Designing an antibody Fv against a Pseudomonas DUF3077 protein

The surface covered by the antibody was a largely helical face of a DUF3077 domain-containing protein from Pseudomonas. A strip of hydrophobic side chains ran along it, bordered by acidic residues and by arginines.

Target sequence: MKKIVPDPPTDQPTFYVLTTPPLTREQAIARATSLMHRLSKAGEEYLKAETDEEIIFALDTLEILNEVLGGLISHIKRLESAS

Starting design: VH: QVQLVQSGAEVKKPGSSVKVSCKASGGSSSILGVGWVRQAPGQGLEWVGSVNRRRGTTNYARKFQGRVTITADKSSNIAYMELTSLRFEDTAVYYCARIVYLQPEDGSDSISAVLDVWGQGTTVTVSS VL: QSALTQPPSASGSPGQSVTISCTGTYNNIGNRNAVSWYQQHAGKVPKLMIFEVDLRMSGVPDRFSGSKSGNTASLTVSGLQAEDEADYYCSSSNSDGSTFVFGGGTKLTVL

Residues are numbered sequentially along each chain, not by an antibody numbering scheme. Binder residues are marked VH or VL, and all others belong to the target. Every structure and every effect on binding described here was a computational prediction, not a measurement.

In the starting model, VH Ser30 and VH Leu32 of CDR-H1 lay against the patch formed by Glu53, Ile56 and Phe57 of the target. CDR-H3 covered the stretch from Phe57 to Ile64 and reached across to Arg38. The framework residue VL Phe51 rested on Ile64, Leu65 and Val68, while VL Glu52, VL Asp54 and VL Asp62 formed salt bridges with Arg38, Arg31 and Arg78, respectively.

The first candidate combined VH Ser30 to Asp with VH Pro104 to Ile. Its predicted affinity was far lower than that of the starting design. The serine had rested on Ile56 and the proline had grazed Arg38, but neither replacement held a contact. The binder moved, and VH Leu32 came away from Ile56, VH Val100 from Asp60 and VH Gln103 from Glu45. A carboxylate may have been unwelcome near the acidic Asp52 and Glu53, or CDR-H3 may have needed the stiffness of proline. Neither mutation was kept.

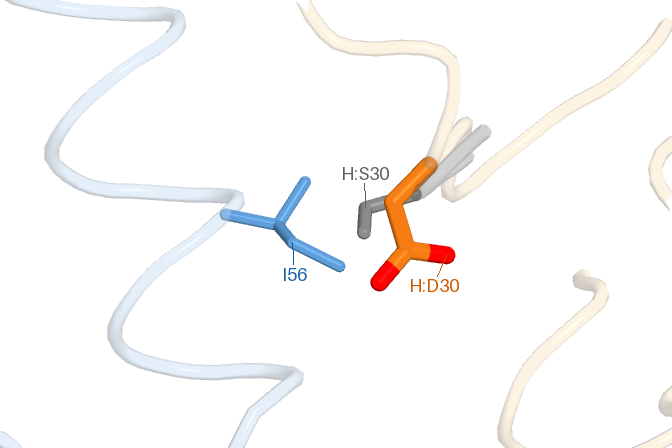
VH Ser30 to Asp beside target Ile56, with the old side chain in gray, the new one in orange and the target in blue. Each close-up shows one of several predicted models, with close polar atoms joined by dashes; the text goes by what most predictions agree on, which may be fewer bonds.

The next candidate changed VH Arg54 to Leu in CDR-H2, and predicted affinity was higher. The arginine had found no lasting partner, whereas the leucine lay against Asp52 and Glu53, presumably along their carbon atoms. As the binder resettled, VH Arg55 formed a salt bridge with Glu53, VH Arg98 formed one with Glu63, and VH Leu102 met Thr61, although VH Gln103 drew back from Glu45, Phe57 and Ala58. The benefit probably came from this wider reseating as well as from the leucine itself. This became the best design so far.

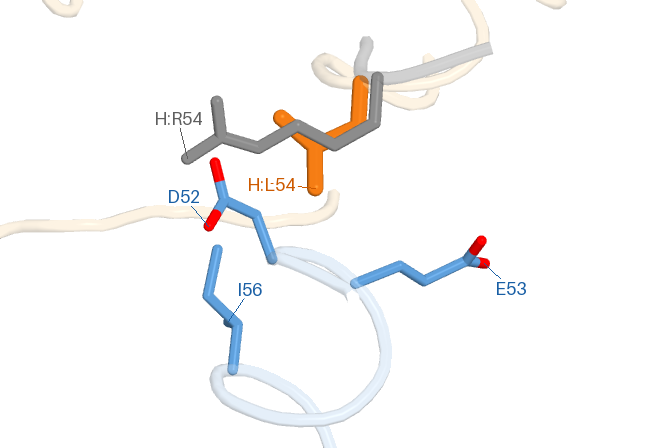
VH Arg54 to Leu, with target Asp52, Glu53 and Ile56.

Changing the neighbouring VH Arg55 to Lys left predicted affinity about the same. The lysine kept the salt bridge with Glu53 through a shift in the binder's position, though without the arginine's close packing. Either positive side chain seemed adequate. Like every candidate that merely matched the best design so far, this one was set aside.

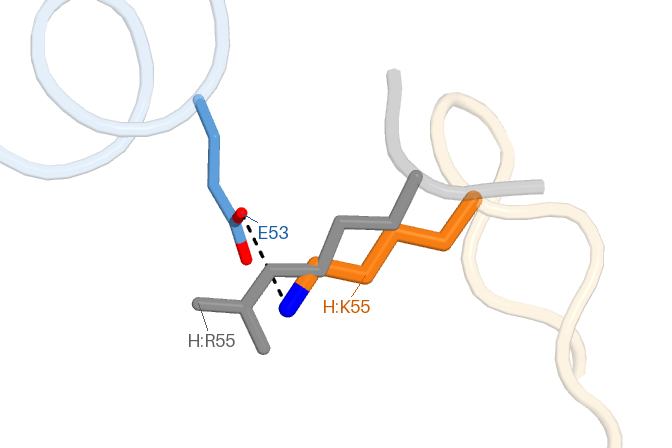
VH Arg55 to Lys, with target Glu53.

VH Arg53 to Lys was then paired with VH Arg98 to Tyr, giving a much lower predicted affinity. At VH position 53, a faint contact with Ile56 became a faint one with Glu53. The tyrosine gave up the salt bridge to Glu63 and instead pressed against Asp60, forming a hydrogen bond. The binder moved, bringing VH Leu32 and VH Leu54 onto Phe57 while parting VH Leu54 from Asp52 and breaking the bridge from VH Arg55 to Glu53. A bulky ring at the base of CDR-H3 may have disturbed the fit, but the lysine could have contributed too.

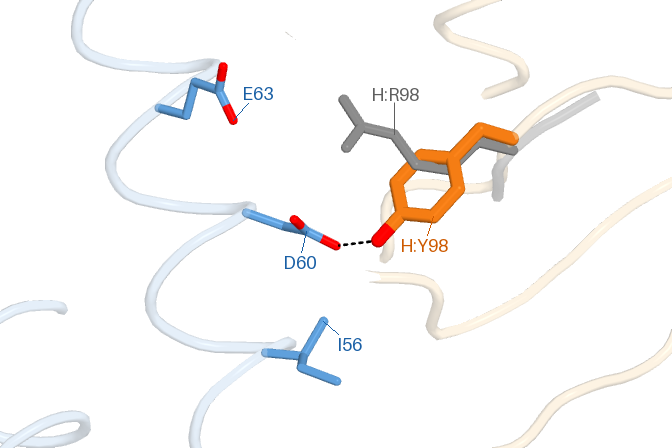
VH Arg98 to Tyr, with target Ile56, Asp60 and Glu63.

In CDR-L2, VL Leu55 to Ile made no appreciable difference to predicted affinity. Both isomers sat against Val68, although the binder shifted and VH Val100 lost touch with Ile64. The exact branching of this hydrophobic side chain appeared to matter little.

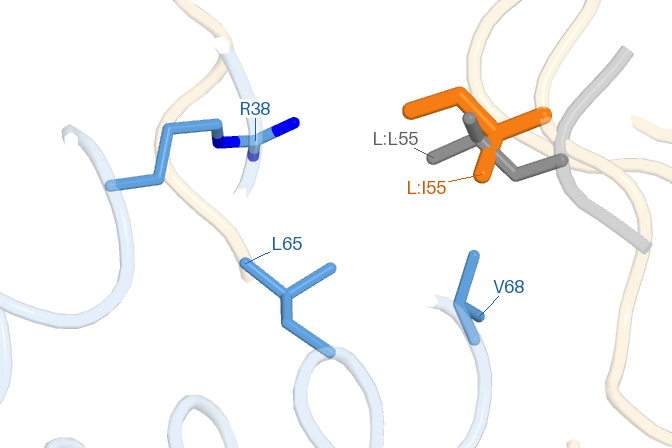
VL Leu55 to Ile, with target Arg38, Leu65 and Val68.

At the same position, VL Leu55 to Glu lowered predicted affinity. The glutamate left Val68 and formed a salt bridge with Arg31. Taken with the isoleucine result, this suggested that covering Val68 was worth more than another ion pair to an arginine already served by VL Asp54. Exposed salt bridges often add little, because both charges must shed water to form them.

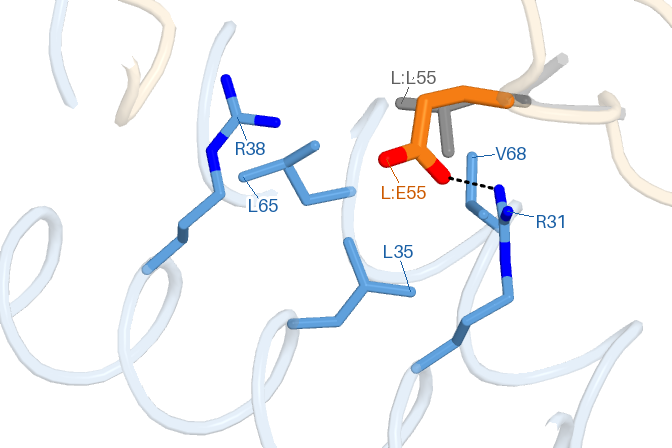
VL Leu55 to Glu, with target Arg31, Leu35, Arg38, Leu65 and Val68.

With VL Met57 to Leu and VL Ser98 to Thr, predicted affinity was essentially unchanged. Leucine took over the methionine's contact with Ile64, and VL position 98 stayed clear of the target. Farther away, VH Leu32 and VH Leu54 met Phe57, the latter leaving Asp52 and Glu53, and VH Arg53 replaced VH Arg55 as the partner of Glu53. CDR-H2 seemed to have alternative arrangements of similar merit.

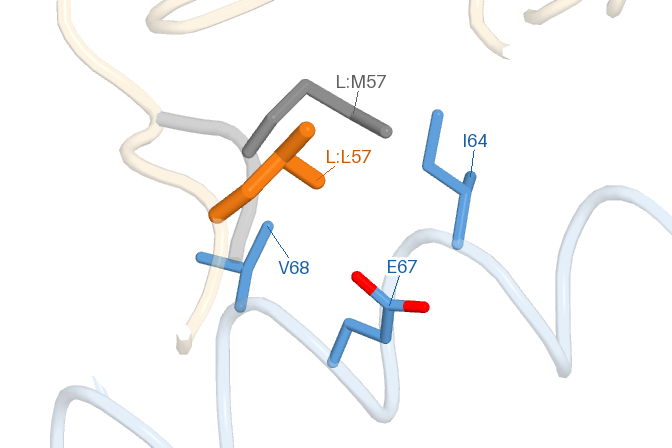
VL Met57 to Leu, with target Ile64, Glu67 and Val68.

Another candidate joined VH Ser30 to Leu with VL Met57 to Val, and its predicted affinity was similar to that of the best design so far. The binder, however, adopted a different orientation. VH Leu30 met Glu53 where the serine had met Ile56, and VL Val57 only brushed Phe15 where the methionine had covered Ile64. The contacts did not explain why so large a rearrangement cost so little.

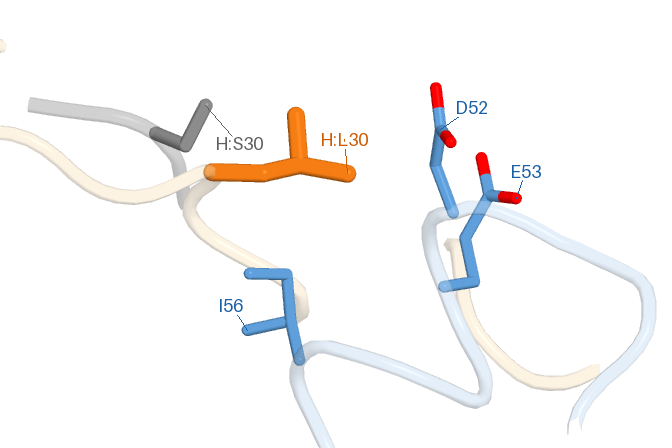
VH Ser30 to Leu, with target Asp52, Glu53 and Ile56 and the old binder superimposed on the new orientation.

Within CDR-H3, VH Gln103 to Asp together with VH Ile111 to Leu gave lower predicted affinity. The glutamine had only skimmed Arg38 and Phe57, whereas the aspartate made a backbone hydrogen bond with Arg38 and lay against Phe57. VH Leu111 stayed on Phe57 as the isoleucine had, but VH Val100 lost Ile64. One possible cause was the negative charge, since VH position 103 had adjoined Glu45 in the starting model. The effects of the two mutations could not be separated.

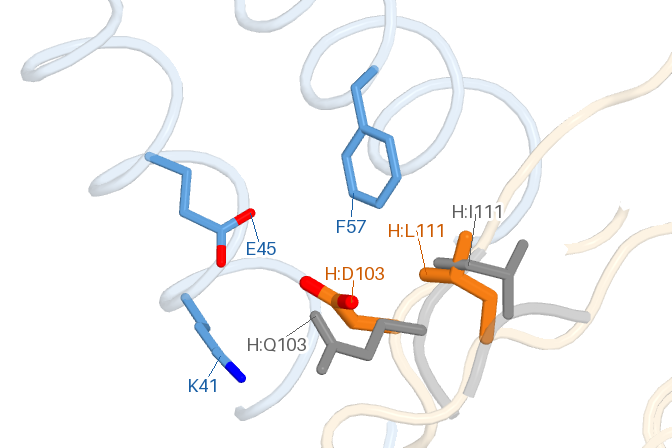
VH Gln103 to Asp and VH Ile111 to Leu, with target Lys41, Glu45 and Phe57.

When VL Asp54 to Pro was combined with VL Ser58 to Gly, predicted affinity was lower. Proline still touched Arg31 but could not form the aspartate's salt bridge, and glycine kept only a trace of the serine's contact with Glu67. CDR-H2 also took up its alternative arrangement, with VH Arg53 on Glu53 and VH Leu54 on Phe57. Proline restricts a backbone and glycine loosens it, so an altered CDR-L2 may have mattered more than any single lost contact.

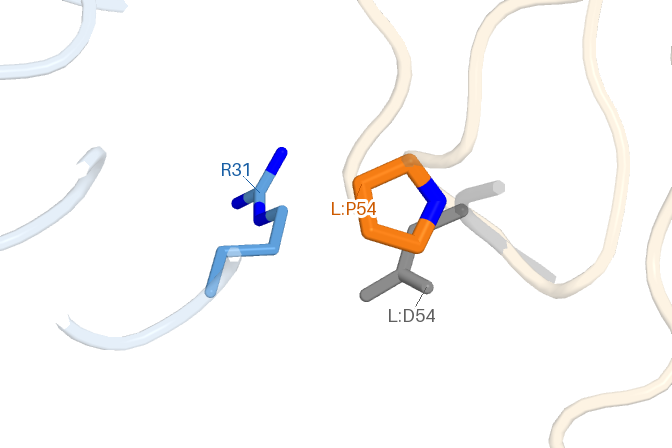
VL Asp54 to Pro, with target Arg31.

VH Glu105 to Ile left predicted affinity where it was. Each side chain lay alongside Arg38, and the glutamate had not formed a salt bridge there. The position seemed to offer surface for the arginine to rest on, with little need for a charge.

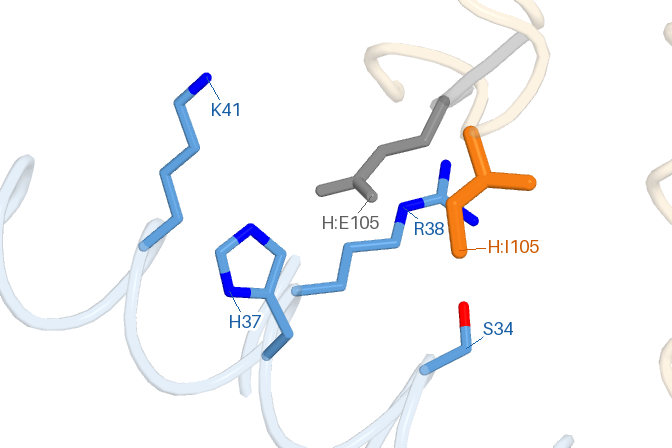
VH Glu105 to Ile, with target Ser34, His37, Arg38 and Lys41.

A candidate carrying VH Gln103 to Lys and VH Asp116 to Ser had higher predicted affinity. In place of the glutamine's glancing contacts, the lysine made a backbone hydrogen bond with Arg38 and lay against Phe57. VH position 116 only grazed Ile64, before and after. Because aspartate at VH position 103 had made the same contacts as lysine in a candidate that fared worse, those contacts alone could not explain the gain. Both mutations made CDR-H3 more positive, which may have suited a helix bearing Asp60, Glu63 and Glu67. Both were carried forward into the new best design so far.

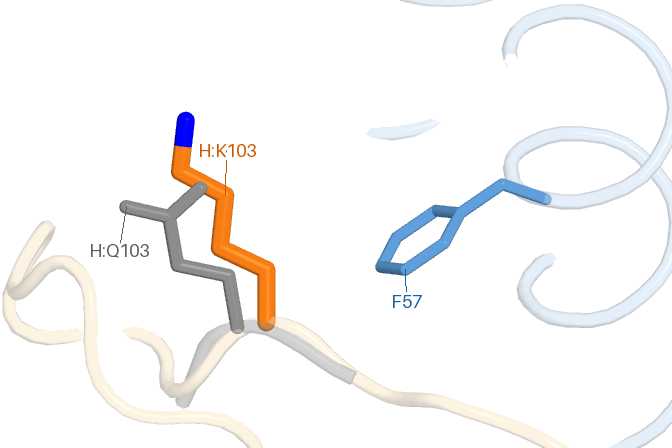
VH Gln103 to Lys, with target Phe57.

On that background, VH Leu54 to Tyr with VL Asp54 to Ser produced no clear change in predicted affinity. The binder shifted, and the tyrosine kept the leucine's contacts with Asp52 and Glu53 while also reaching Ile56. The serine exchanged the salt bridge to Arg31 for a backbone hydrogen bond. Either both mutations were tolerated, or a gain from one offset a loss from the other.

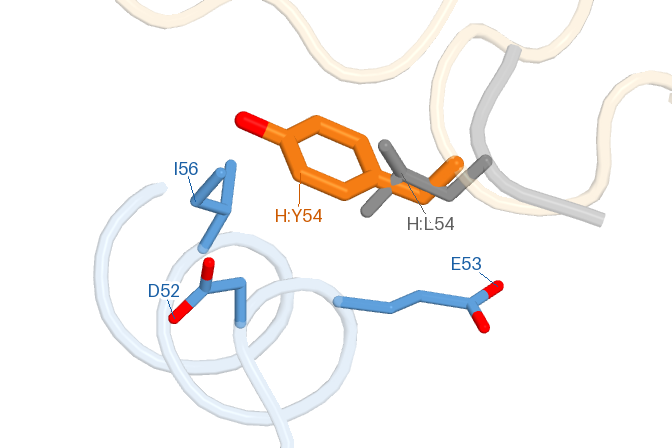
VH Leu54 to Tyr, with target Asp52, Glu53 and Ile56.

After VL Ser58 to His, predicted affinity remained much the same. Histidine lay against Glu67 just as serine had, suggesting that there was room for a ring but nothing further for it to engage.

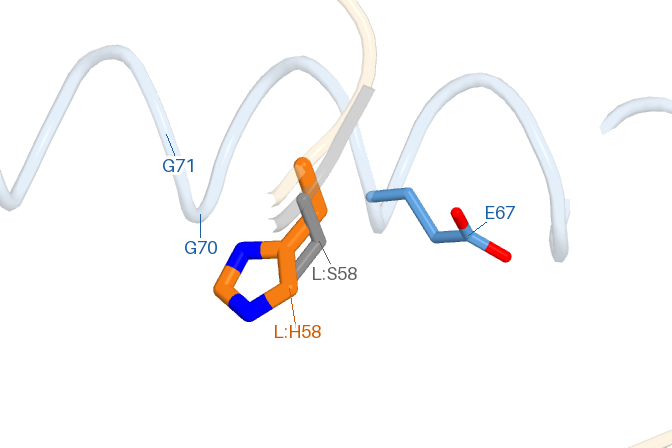
VL Ser58 to His, with target Glu67, Gly70 and Gly71.

Returning VH Lys103 to Gln, with VH Ser116 still in place, left predicted affinity about level. The glutamine retained the backbone hydrogen bond with Arg38 and lost the contact with Phe57. The lysine side chain therefore appeared dispensable, which pointed to VH Asp116 to Ser as the likelier source of the earlier gain. Removing a carboxylate near the hydrophobic Ile64 and its acidic neighbours could have helped without creating any new contact.

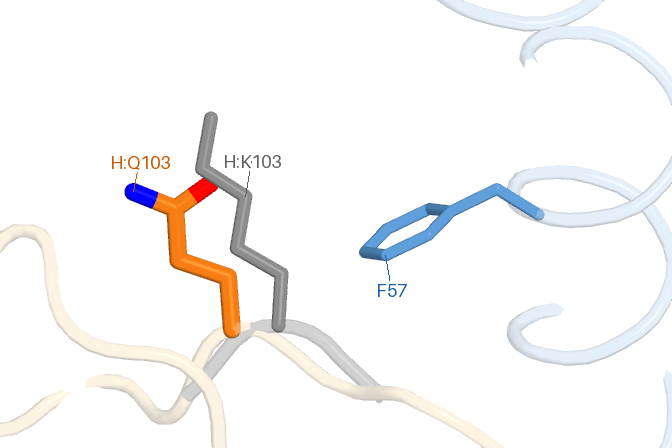
VH Lys103 to Gln, with target Phe57.

In CDR-H1, VH Ser28 to Pro and VH Leu32 to Ile together had little effect on predicted affinity. VH position 28 remained off the target, and the isoleucine touched Ile56 and Phe57 where the leucine had touched Glu53 and Phe57. VH Leu54 lost Asp52 and VH Val100 lost Asp60, but continued hydrophobic cover of Phe57 may have been enough.

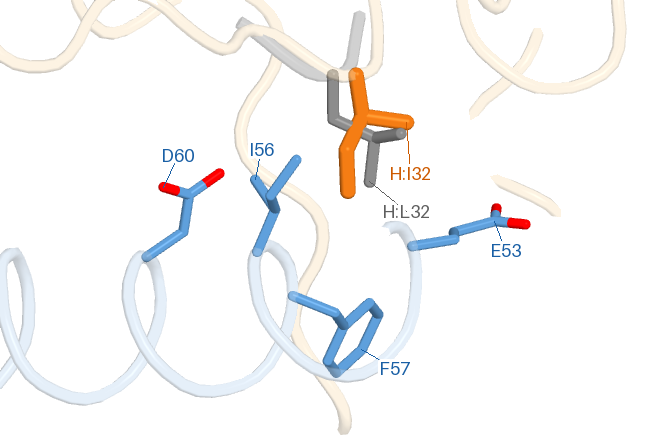
VH Leu32 to Ile, with target Glu53, Ile56, Phe57 and Asp60.

VH Arg98 to Thr gave a predicted affinity comparable to that of the best design so far. The arginine had by then bridged both Asp60 and Glu63, and the threonine reached neither. The binder moved, VH Leu32 gained Ile56, and CDR-H2 again switched to its alternative arrangement. The lost salt bridges were apparently modest or readily compensated, so the earlier large drop with tyrosine more likely reflected the ring itself or the accompanying VH Arg53 to Lys.

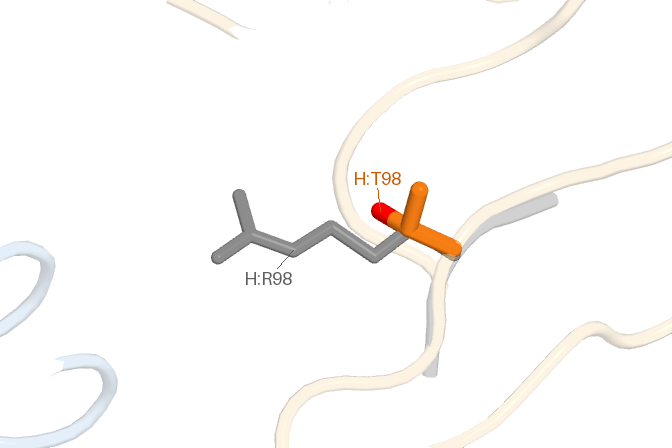
VH Arg98 to Thr, with the old binder superimposed on the new orientation and no target residue near enough to be drawn.

The best design overall carried VH Arg54 to Leu, VH Gln103 to Lys and VH Asp116 to Ser. Its predicted affinity was far higher than that of the starting design, and its interface was modelled with confidence.

Final design: VH: QVQLVQSGAEVKKPGSSVKVSCKASGGSSSILGVGWVRQAPGQGLEWVGSVNRLRGTTNYARKFQGRVTITADKSSNIAYMELTSLRFEDTAVYYCARIVYLKPEDGSDSISAVLSVWGQGTTVTVSS VL: QSALTQPPSASGSPGQSVTISCTGTYNNIGNRNAVSWYQQHAGKVPKLMIFEVDLRMSGVPDRFSGSKSGNTASLTVSGLQAEDEADYYCSSSNSDGSTFVFGGGTKLTVL

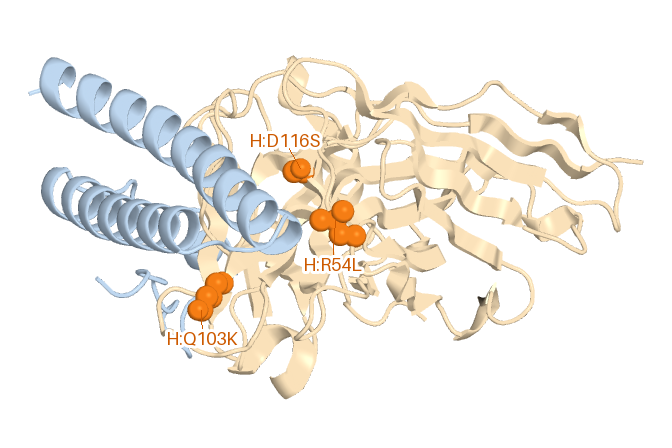
The whole final complex, with the target in pale blue, the binder in pale orange and the side chains that differ from the start as orange spheres.

Against this target, the predictions favored nonpolar cover along the strip from Ile56 to Val68. VH Leu32, VH Tyr101 and VH Ile111 surrounded Phe57, while VH Val100, VH Leu102, VL Phe51 and VL Met57 gathered on Ile64. VL position 55 did best with leucine or isoleucine against Val68. At the acidic end of the strip, VH position 54 favored an uncharged side chain such as leucine over arginine, with a basic neighbour pairing with Glu53. Serine seemed preferable to aspartate at VH position 116, and either lysine or glutamine served at VH position 103, where the hydrogen bond with Arg38 involved the backbone. Acidic VL residues met Arg31, Arg38 and Arg78 along the border.

The predictions disfavored trading the hydrophobic contact at VL position 55 for a salt bridge. Less certainly, since the evidence came from paired mutations, they also argued against new acidic residues at VH positions 30 and 103, a bulky ring at VH position 98, removing VH Pro104, and putting proline and glycine into CDR-L2.